User: The target is a lytic transglycosylase from Shewanella: MSTVADLNDTYLSNGYRVPQQELEFCIAKAARPIDPDLLLAVLVAEGGRRGAIVQNKNGSFDLGVGQINTIQYTETWFKSRYPDWRQVAQDTCTGVAAAADVLLRRMSELNVGQSVWEAVGHYNSKTATVKIQYLQNVMQIYTRLSQNKGTEYRPWMTITHKQKHFFTWSNRESER
The starting binder is a nanobody: EVQLVESGGGLVQAGGSLRLSCVASGITVSTALLAWYRQPPGNERDWVATIYQGYIAYADSVKGRFTVSRDNAKNTLYLQMNSLEPEDTATYYCWDYKNEIWGQGTLVTVSS

The predicted pose of the binder on its target:
Amino acid sequence: MSTVADLNDTYLSNGYRVPQQELEFCIAKAARPIDPDLLLAVLVAEGGRRGAIVQNKNGSFDLGVGQINTIQYTETWFKSRYPDWRQVAQDTCTGVAAAADVLLRRMSELNVGQSVWEAVGHYNSKTATVKIQYLQNVMQIYTRLSQNKGTEYRPWMTITHKQKHFFTWSNRESER
Amino acid sequence: EVQLVESGGGLVQAGGSLRLSCVASGITVSTALLAWYRQPPGNERDWVATIYQGYIAYADSVKGRFTVSRDNAKNTLYLQMNSLEPEDTATYYCWDYKNEIWGQGTLVTVSS
């Protein structure tokens, strides 16, 4: 079992593209209580690859299909559930499950009245400007997935300027 | 001590309706992240629906037929199931995210 303390720049890798069908399979297998299309939209927006290990400016790493940041290993719940960072990076279904669990954690941290889109924005955990662009991208992908299924039941999926008024994060996100 | 107790299952003909209840103790239903799952005979548990604050989501197989809701005064989670199909036959469980606690389940059998 590898610990995140062993991770350094000798492990950097661009990884390998994963077909969307494989992501969909892993999403179904994980069976997490999240809209599968929402999770898929997050994974597509992250653009992560199986085996990807990408270093950030602050020295942390983004891992695998979910681009899971190694800062998650400072949290006991994550470290306990995903003790082997190589599995998160290299195994598609492990990476998908980890991404779902991170998103669920961000949802569980919402204040009363905040929308799920706030949790999606916190998944990325970058500056307020980058979070808005990221969120708009996820919303566009999610809308396309919904249109392919012909559903009109998802009123919170509509991307409008009003969606931005539900967001409560500050410019202090750059202090990560 | 957290407990979730499901009820309301039974035998129903295709096209019929049932309302399942999940009475909670030790958690506050109005603020919890709660989900319904179902386990068809001989199969794994499948996600059905989630409710958390203003977020509500359904599996594609139940959209438009099932509705999740809460009664905060009774600390109870509900699943209204309409237009039931034989494929909906399963043991239905409620689940609490924070404590990772399942109820005992309630059996729904849909006959053709």
Where do they meet?

Expert: The binder covers the target's A31–P36 stretch, the helix carrying L104, M107 and S108, and the loop after it. Binder Y37, W47, T50 and W95 surround target P33, while binder D60 and E100 form salt bridges with target K149 and R81. Numbering is sequential along each chain, with no antibody scheme. All structures and binding outcomes here are computed, and none has been measured.

User: In the binder's CDR2, Q53 hydrogen-bonds to the backbone of target G113. Is Q53→R worth pursuing?

Expert: No, it is predicted to bind far worse than the start. The variant has no reliable pose, so its contacts are unknown. A long, charged arginine may fit poorly against this target loop.

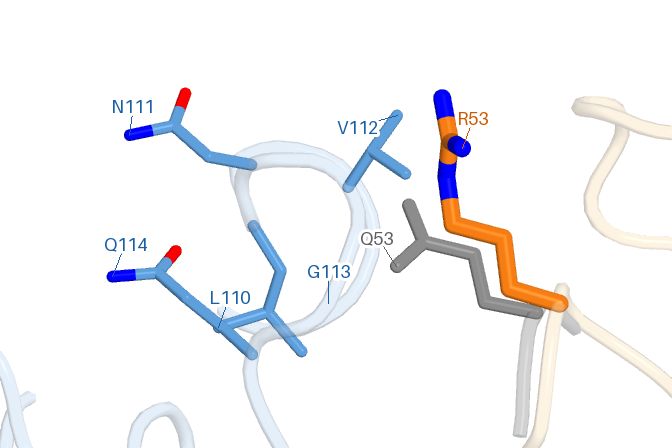
Q53→R laid onto the earlier pose beside target L110–Q114, with the old side chain gray, the new one orange and target residues blue. Here and below, any dashes link polar atoms that lie close in one sampled model; the text goes by what most predictions agree on, which may be fewer bonds.

User: Binder E100, in CDR3, pairs with target R81. What happens to binding with E100→D?

Expert: Predicted binding drops sharply, and the binder's placement becomes uncertain. Aspartate keeps the charge but is one carbon shorter, so it may not reach R81.

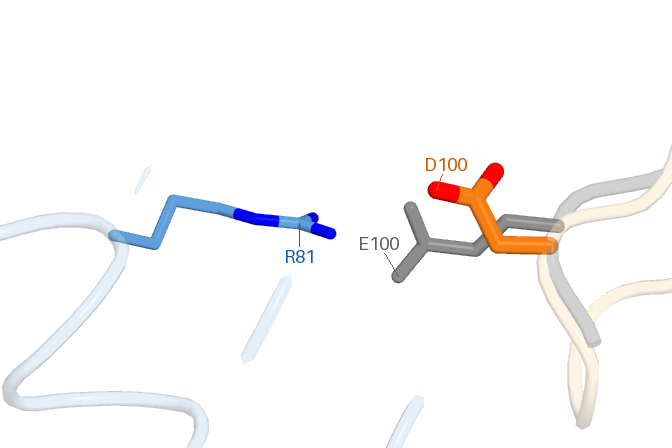
E100→D with target R81.

User: Back at binder Q53 and its bond to target G113, could Q53→E boost predicted affinity?

Expert: No, predicted affinity falls greatly, and no dependable pose emerges. Glutamate has glutamine's shape but cannot donate a hydrogen bond. With both charges faring badly, this spot may prefer a neutral side chain.

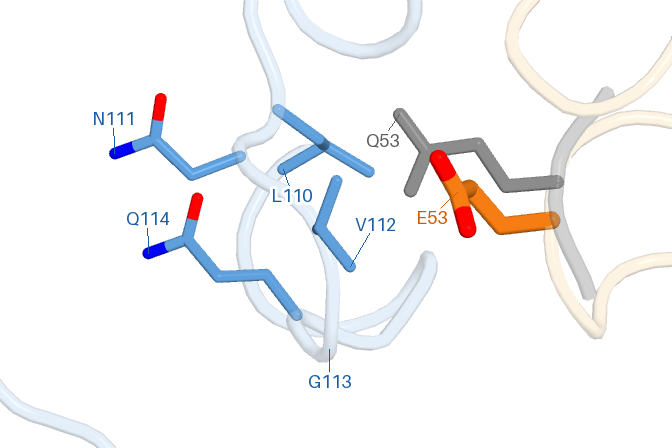
Q53→E near target L110–Q114.

User: Binder Y97, in CDR3, rests against target L104 and S108. Does binding get worse or better with Y97→W?

Expert: Much worse, the predictions say, with no clear docking arrangement. The double ring may be too bulky for this face of the helix.

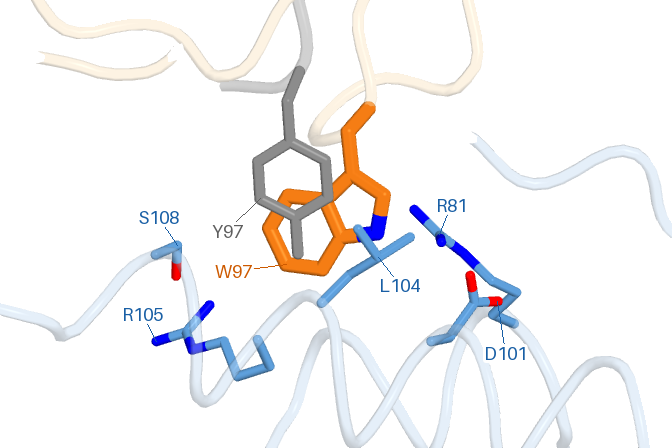
Y97→W with target R81, D101, L104, R105 and S108.

User: Is Y97→D, at that same contact with target L104 and S108, going to bind worse?

Expert: Yes, far worse in the prediction, and the pose is unresolved. A short, charged side chain probably covers the greasy L104 poorly.

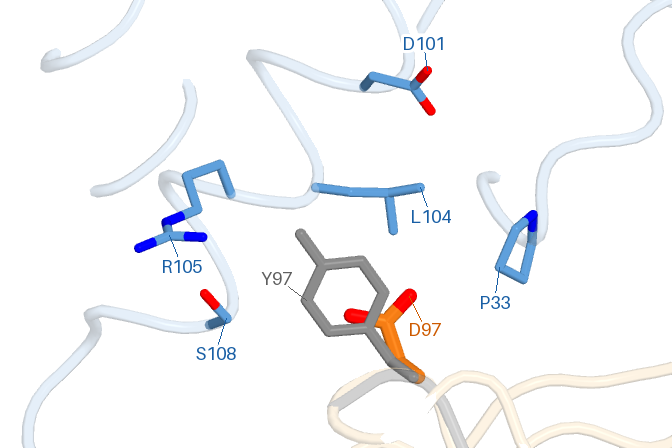
Y97→D laid onto the earlier pose, with target P33, D101, L104, R105 and S108.

User: Y97→L puts a hydrophobic residue in place of the ring on target L104 and S108. Is it an improvement over the running best?

Expert: No, it is a large predicted setback, again without a trustworthy pose. Hydrophobicity alone seems insufficient here.

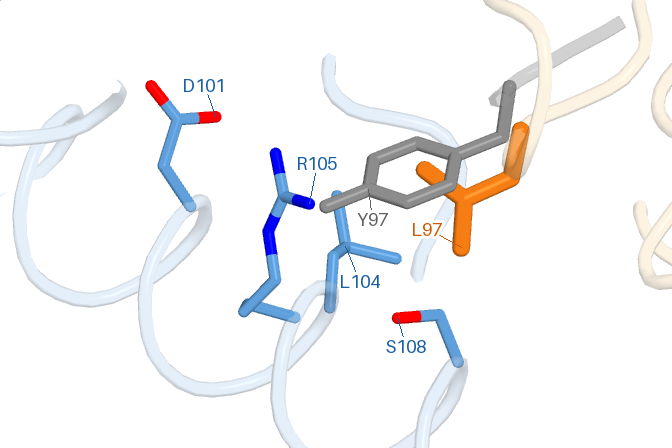
Y97→L facing target D101, L104, R105 and S108.

User: Binder I56, in CDR2, only grazes target W156. Is I56→G worth pursuing?

Expert: No, modelled binding is far weaker and the complex is poorly defined. So slight a contact doesn't explain that. Glycine may loosen CDR2, whose neighboring residues do engage the target.

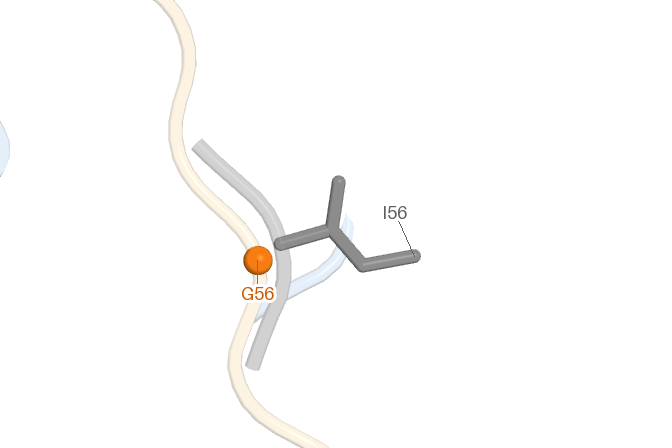
I56→G, with no target residue close enough to draw.

User: Binder Y52, in CDR2, lies against target M107 and S108 and hydrogen-bonds to both backbones. What happens with Y52→H?

Expert: Predicted binding increases, and this becomes the running best. H52 keeps only the bond to the M107 backbone. Binder L33 now meets target S108 and binder Q53 bonds to the target L110 backbone, while binder A57 leaves target D35. The smaller ring may let its neighbors settle closer to the helix end.

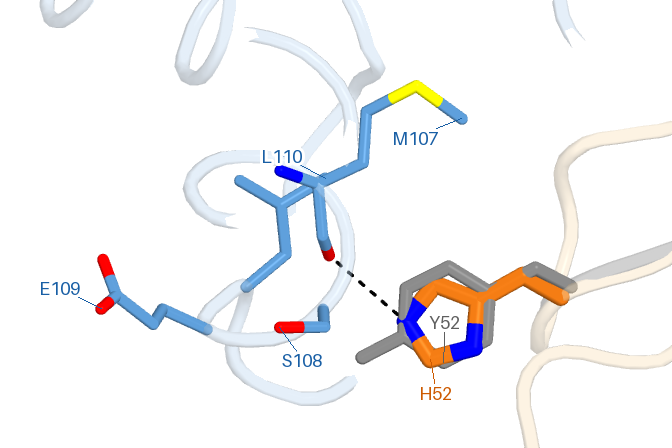
Y52→H beside target M107, S108, E109 and L110.

User: Binder T50, in CDR2, touches target P33 and hydrogen-bonds to its backbone. With H52 in place, could T50→Q boost modelled affinity?

Expert: No, computed affinity falls steeply, leaving no credible pose. Glutamine may be too long to make that bond in the crowded space around P33.

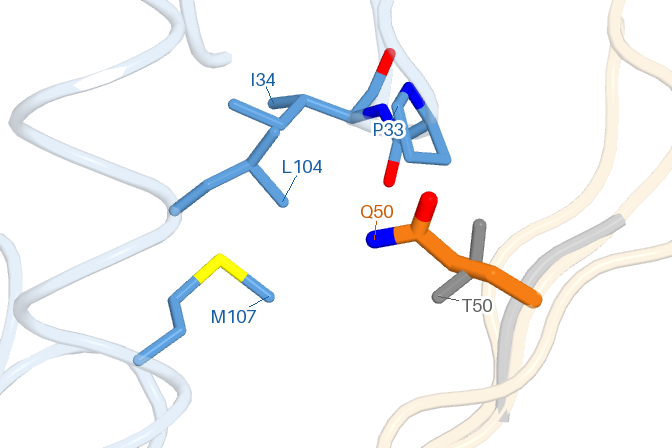
T50→Q laid onto the earlier pose, with target P33, I34, L104 and M107.

User: Binder Y97 still sits on target L104 and S108. Is binding worse or better with Y97→I?

Expert: Most likely much worse, as the prediction cannot place the binder with confidence. Like leucine, branched isoleucine probably cannot reproduce a flat ring's reach.

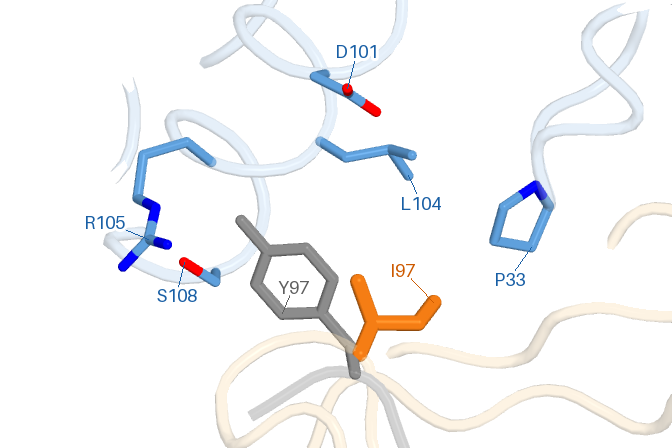
Y97→I with target P33, D101, L104, R105 and S108.

User: Is Y97→N, replacing the same contacts with target L104 and S108, going to bind worse?

Expert: Yes, it is predicted to bind worse. N97 just brushes target P33 and L104. Binder L33 trades target S108 for M107, which binder H52 also leans on. Lost coverage of the helix is the likely cost, though the contacts don't explain why asparagine suffers less than isoleucine.

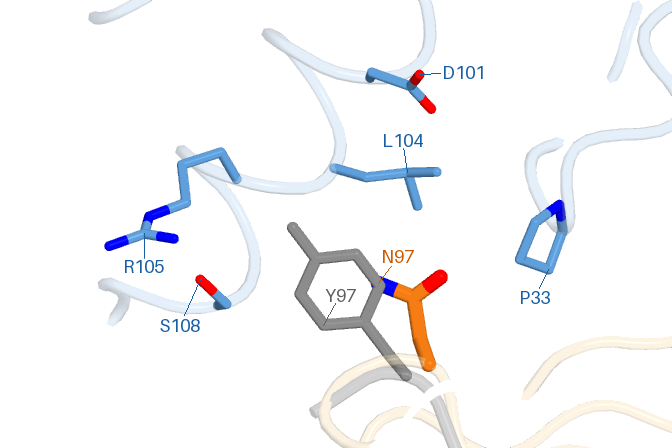
Y97→N with target P33, D101, L104, R105 and S108.

User: Binder Q53 now hydrogen-bonds to the backbones of target L110 and V112 and touches V112. Is Q53→N an improvement over the running best?

Expert: Yes, a predicted improvement, so N53 is carried forward with H52. It keeps the V112 contact but loses both hydrogen bonds. The pose shifts, and binder L33 gains contact with target M107. A shorter amide, still uncharged, may let the binder seat better against the helix.

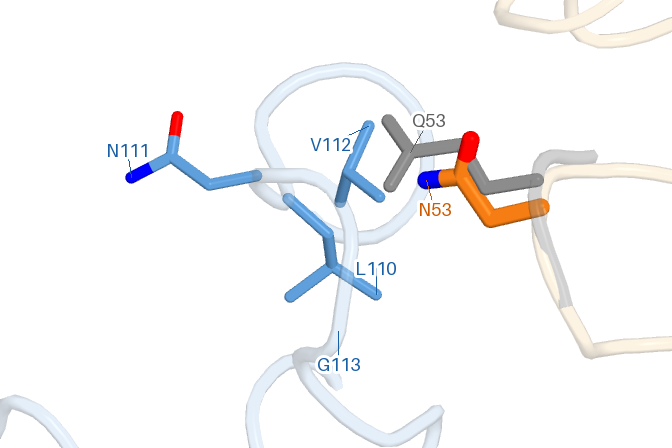
Q53→N beside target L110, N111, V112 and G113.

User: Y97→F removes just the hydroxyl from the binder ring on target L104 and S108. Is it worth pursuing?

Expert: No, it is expected to bind worse. F97 keeps both contacts and adds target R105, but the pose shifts and binder L33 loses target L104. The hydroxyl may help position the ring, although no hydrogen bond from it is evident.

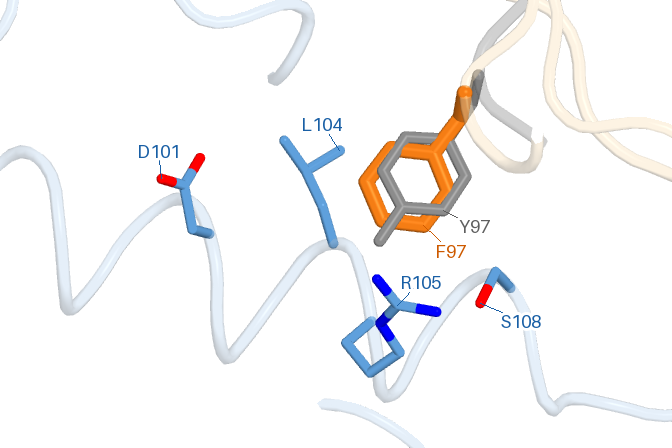
Y97→F facing target D101, L104, R105 and S108.

User: And what happens to binding if Y97→T replaces that tyrosine on target L104 and S108?

Expert: Predicted binding decreases greatly, and no convincing pose remains. Threonine offers a hydroxyl but is probably too short to span the patch.

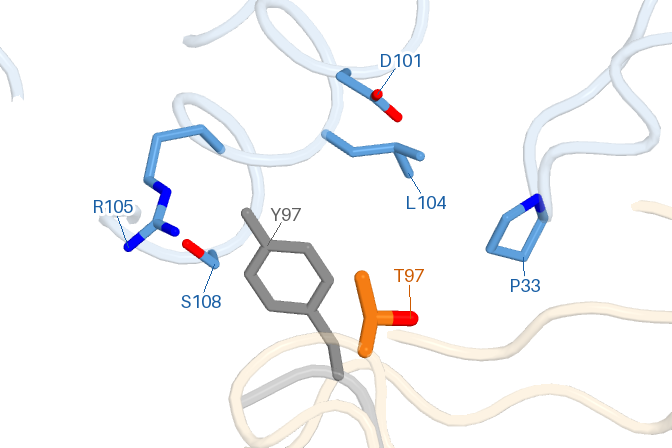
Y97→T with target P33, D101, L104, R105 and S108.

User: Binder H52 bonds to the backbone of target M107. With N53 present, could the reverse mutation, H52→Y, boost predicted affinity?

Expert: No, it is predicted to lower affinity by a wide margin. Y52 touches target M107, S108 and L110 and bonds to the backbones of the latter two. Yet the pose shifts, binder L33 loses target S108, and binder N53 loses target V112. The larger ring seems to gain contacts at its neighbors' expense.

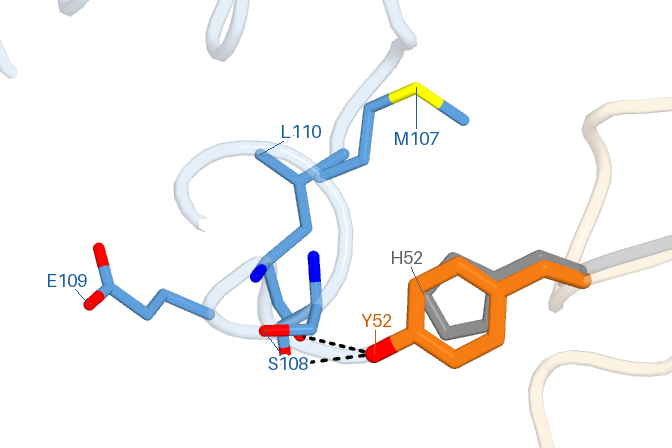
H52→Y beside target M107, S108, E109 and L110.

User: Binder T50 still touches target P33 and bonds to its backbone. Is binding worse or better with T50→Y?

Expert: Far worse, by prediction, with no well-defined pose. As with glutamine, a larger side chain probably crowds P33.

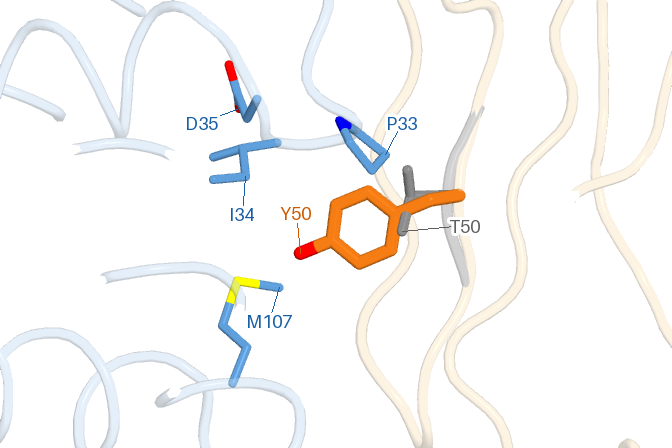
T50→Y laid onto the earlier pose, with target P33, I34, D35 and M107.

User: Which design is best overall?

Expert: The one carrying Y52→H from step 8 and Q53→N from step 12: EVQLVESGGGLVQAGGSLRLSCVASGITVSTALLAWYRQPPGNERDWVATIHNGYIAYADSVKGRFTVSRDNAKNTLYLQMNSLEPEDTATYYCWDYKNEIWGQGTLVTVSS
It is predicted to bind far better than the start, though its modelled interface is only moderately confident.

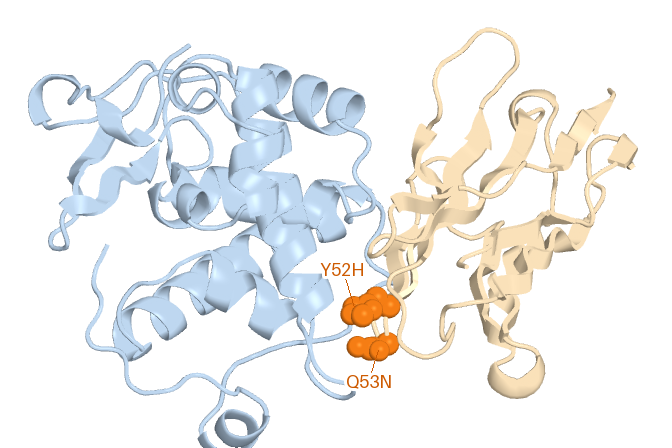
The whole final complex, target pale blue and binder pale orange, with side chains that differ from the start as orange spheres.

User: So what does this target want from a binder?

Expert: Around target P33, the predictions favor a small hydrogen-bonding threonine at binder position 50, amid the aromatic Y37, W47 and W95. Binder Y55 bonds to the target D35 backbone and touches M107 and V116, and binder D60 pairs with target K149. Those aromatics and D60 go unmutated, so their importance is inferred from contacts alone.

On the target's L104–S108 helix, the predictions favor tyrosine at binder 97 over every substitute tried, and a compact histidine at 52. They also favor a short, neutral asparagine at 53 against target V112, and glutamate's reach at 100 toward target R81. The gains at 52 and 53 both coincide with binder L33 touching more of that helix.

The predictions argue against charge at binder 53, bulk at 50 or 52, glycine at 56 and a shorter acid at 100. Extra hydrogen bonds at one position seem to matter less than letting its neighbors fit.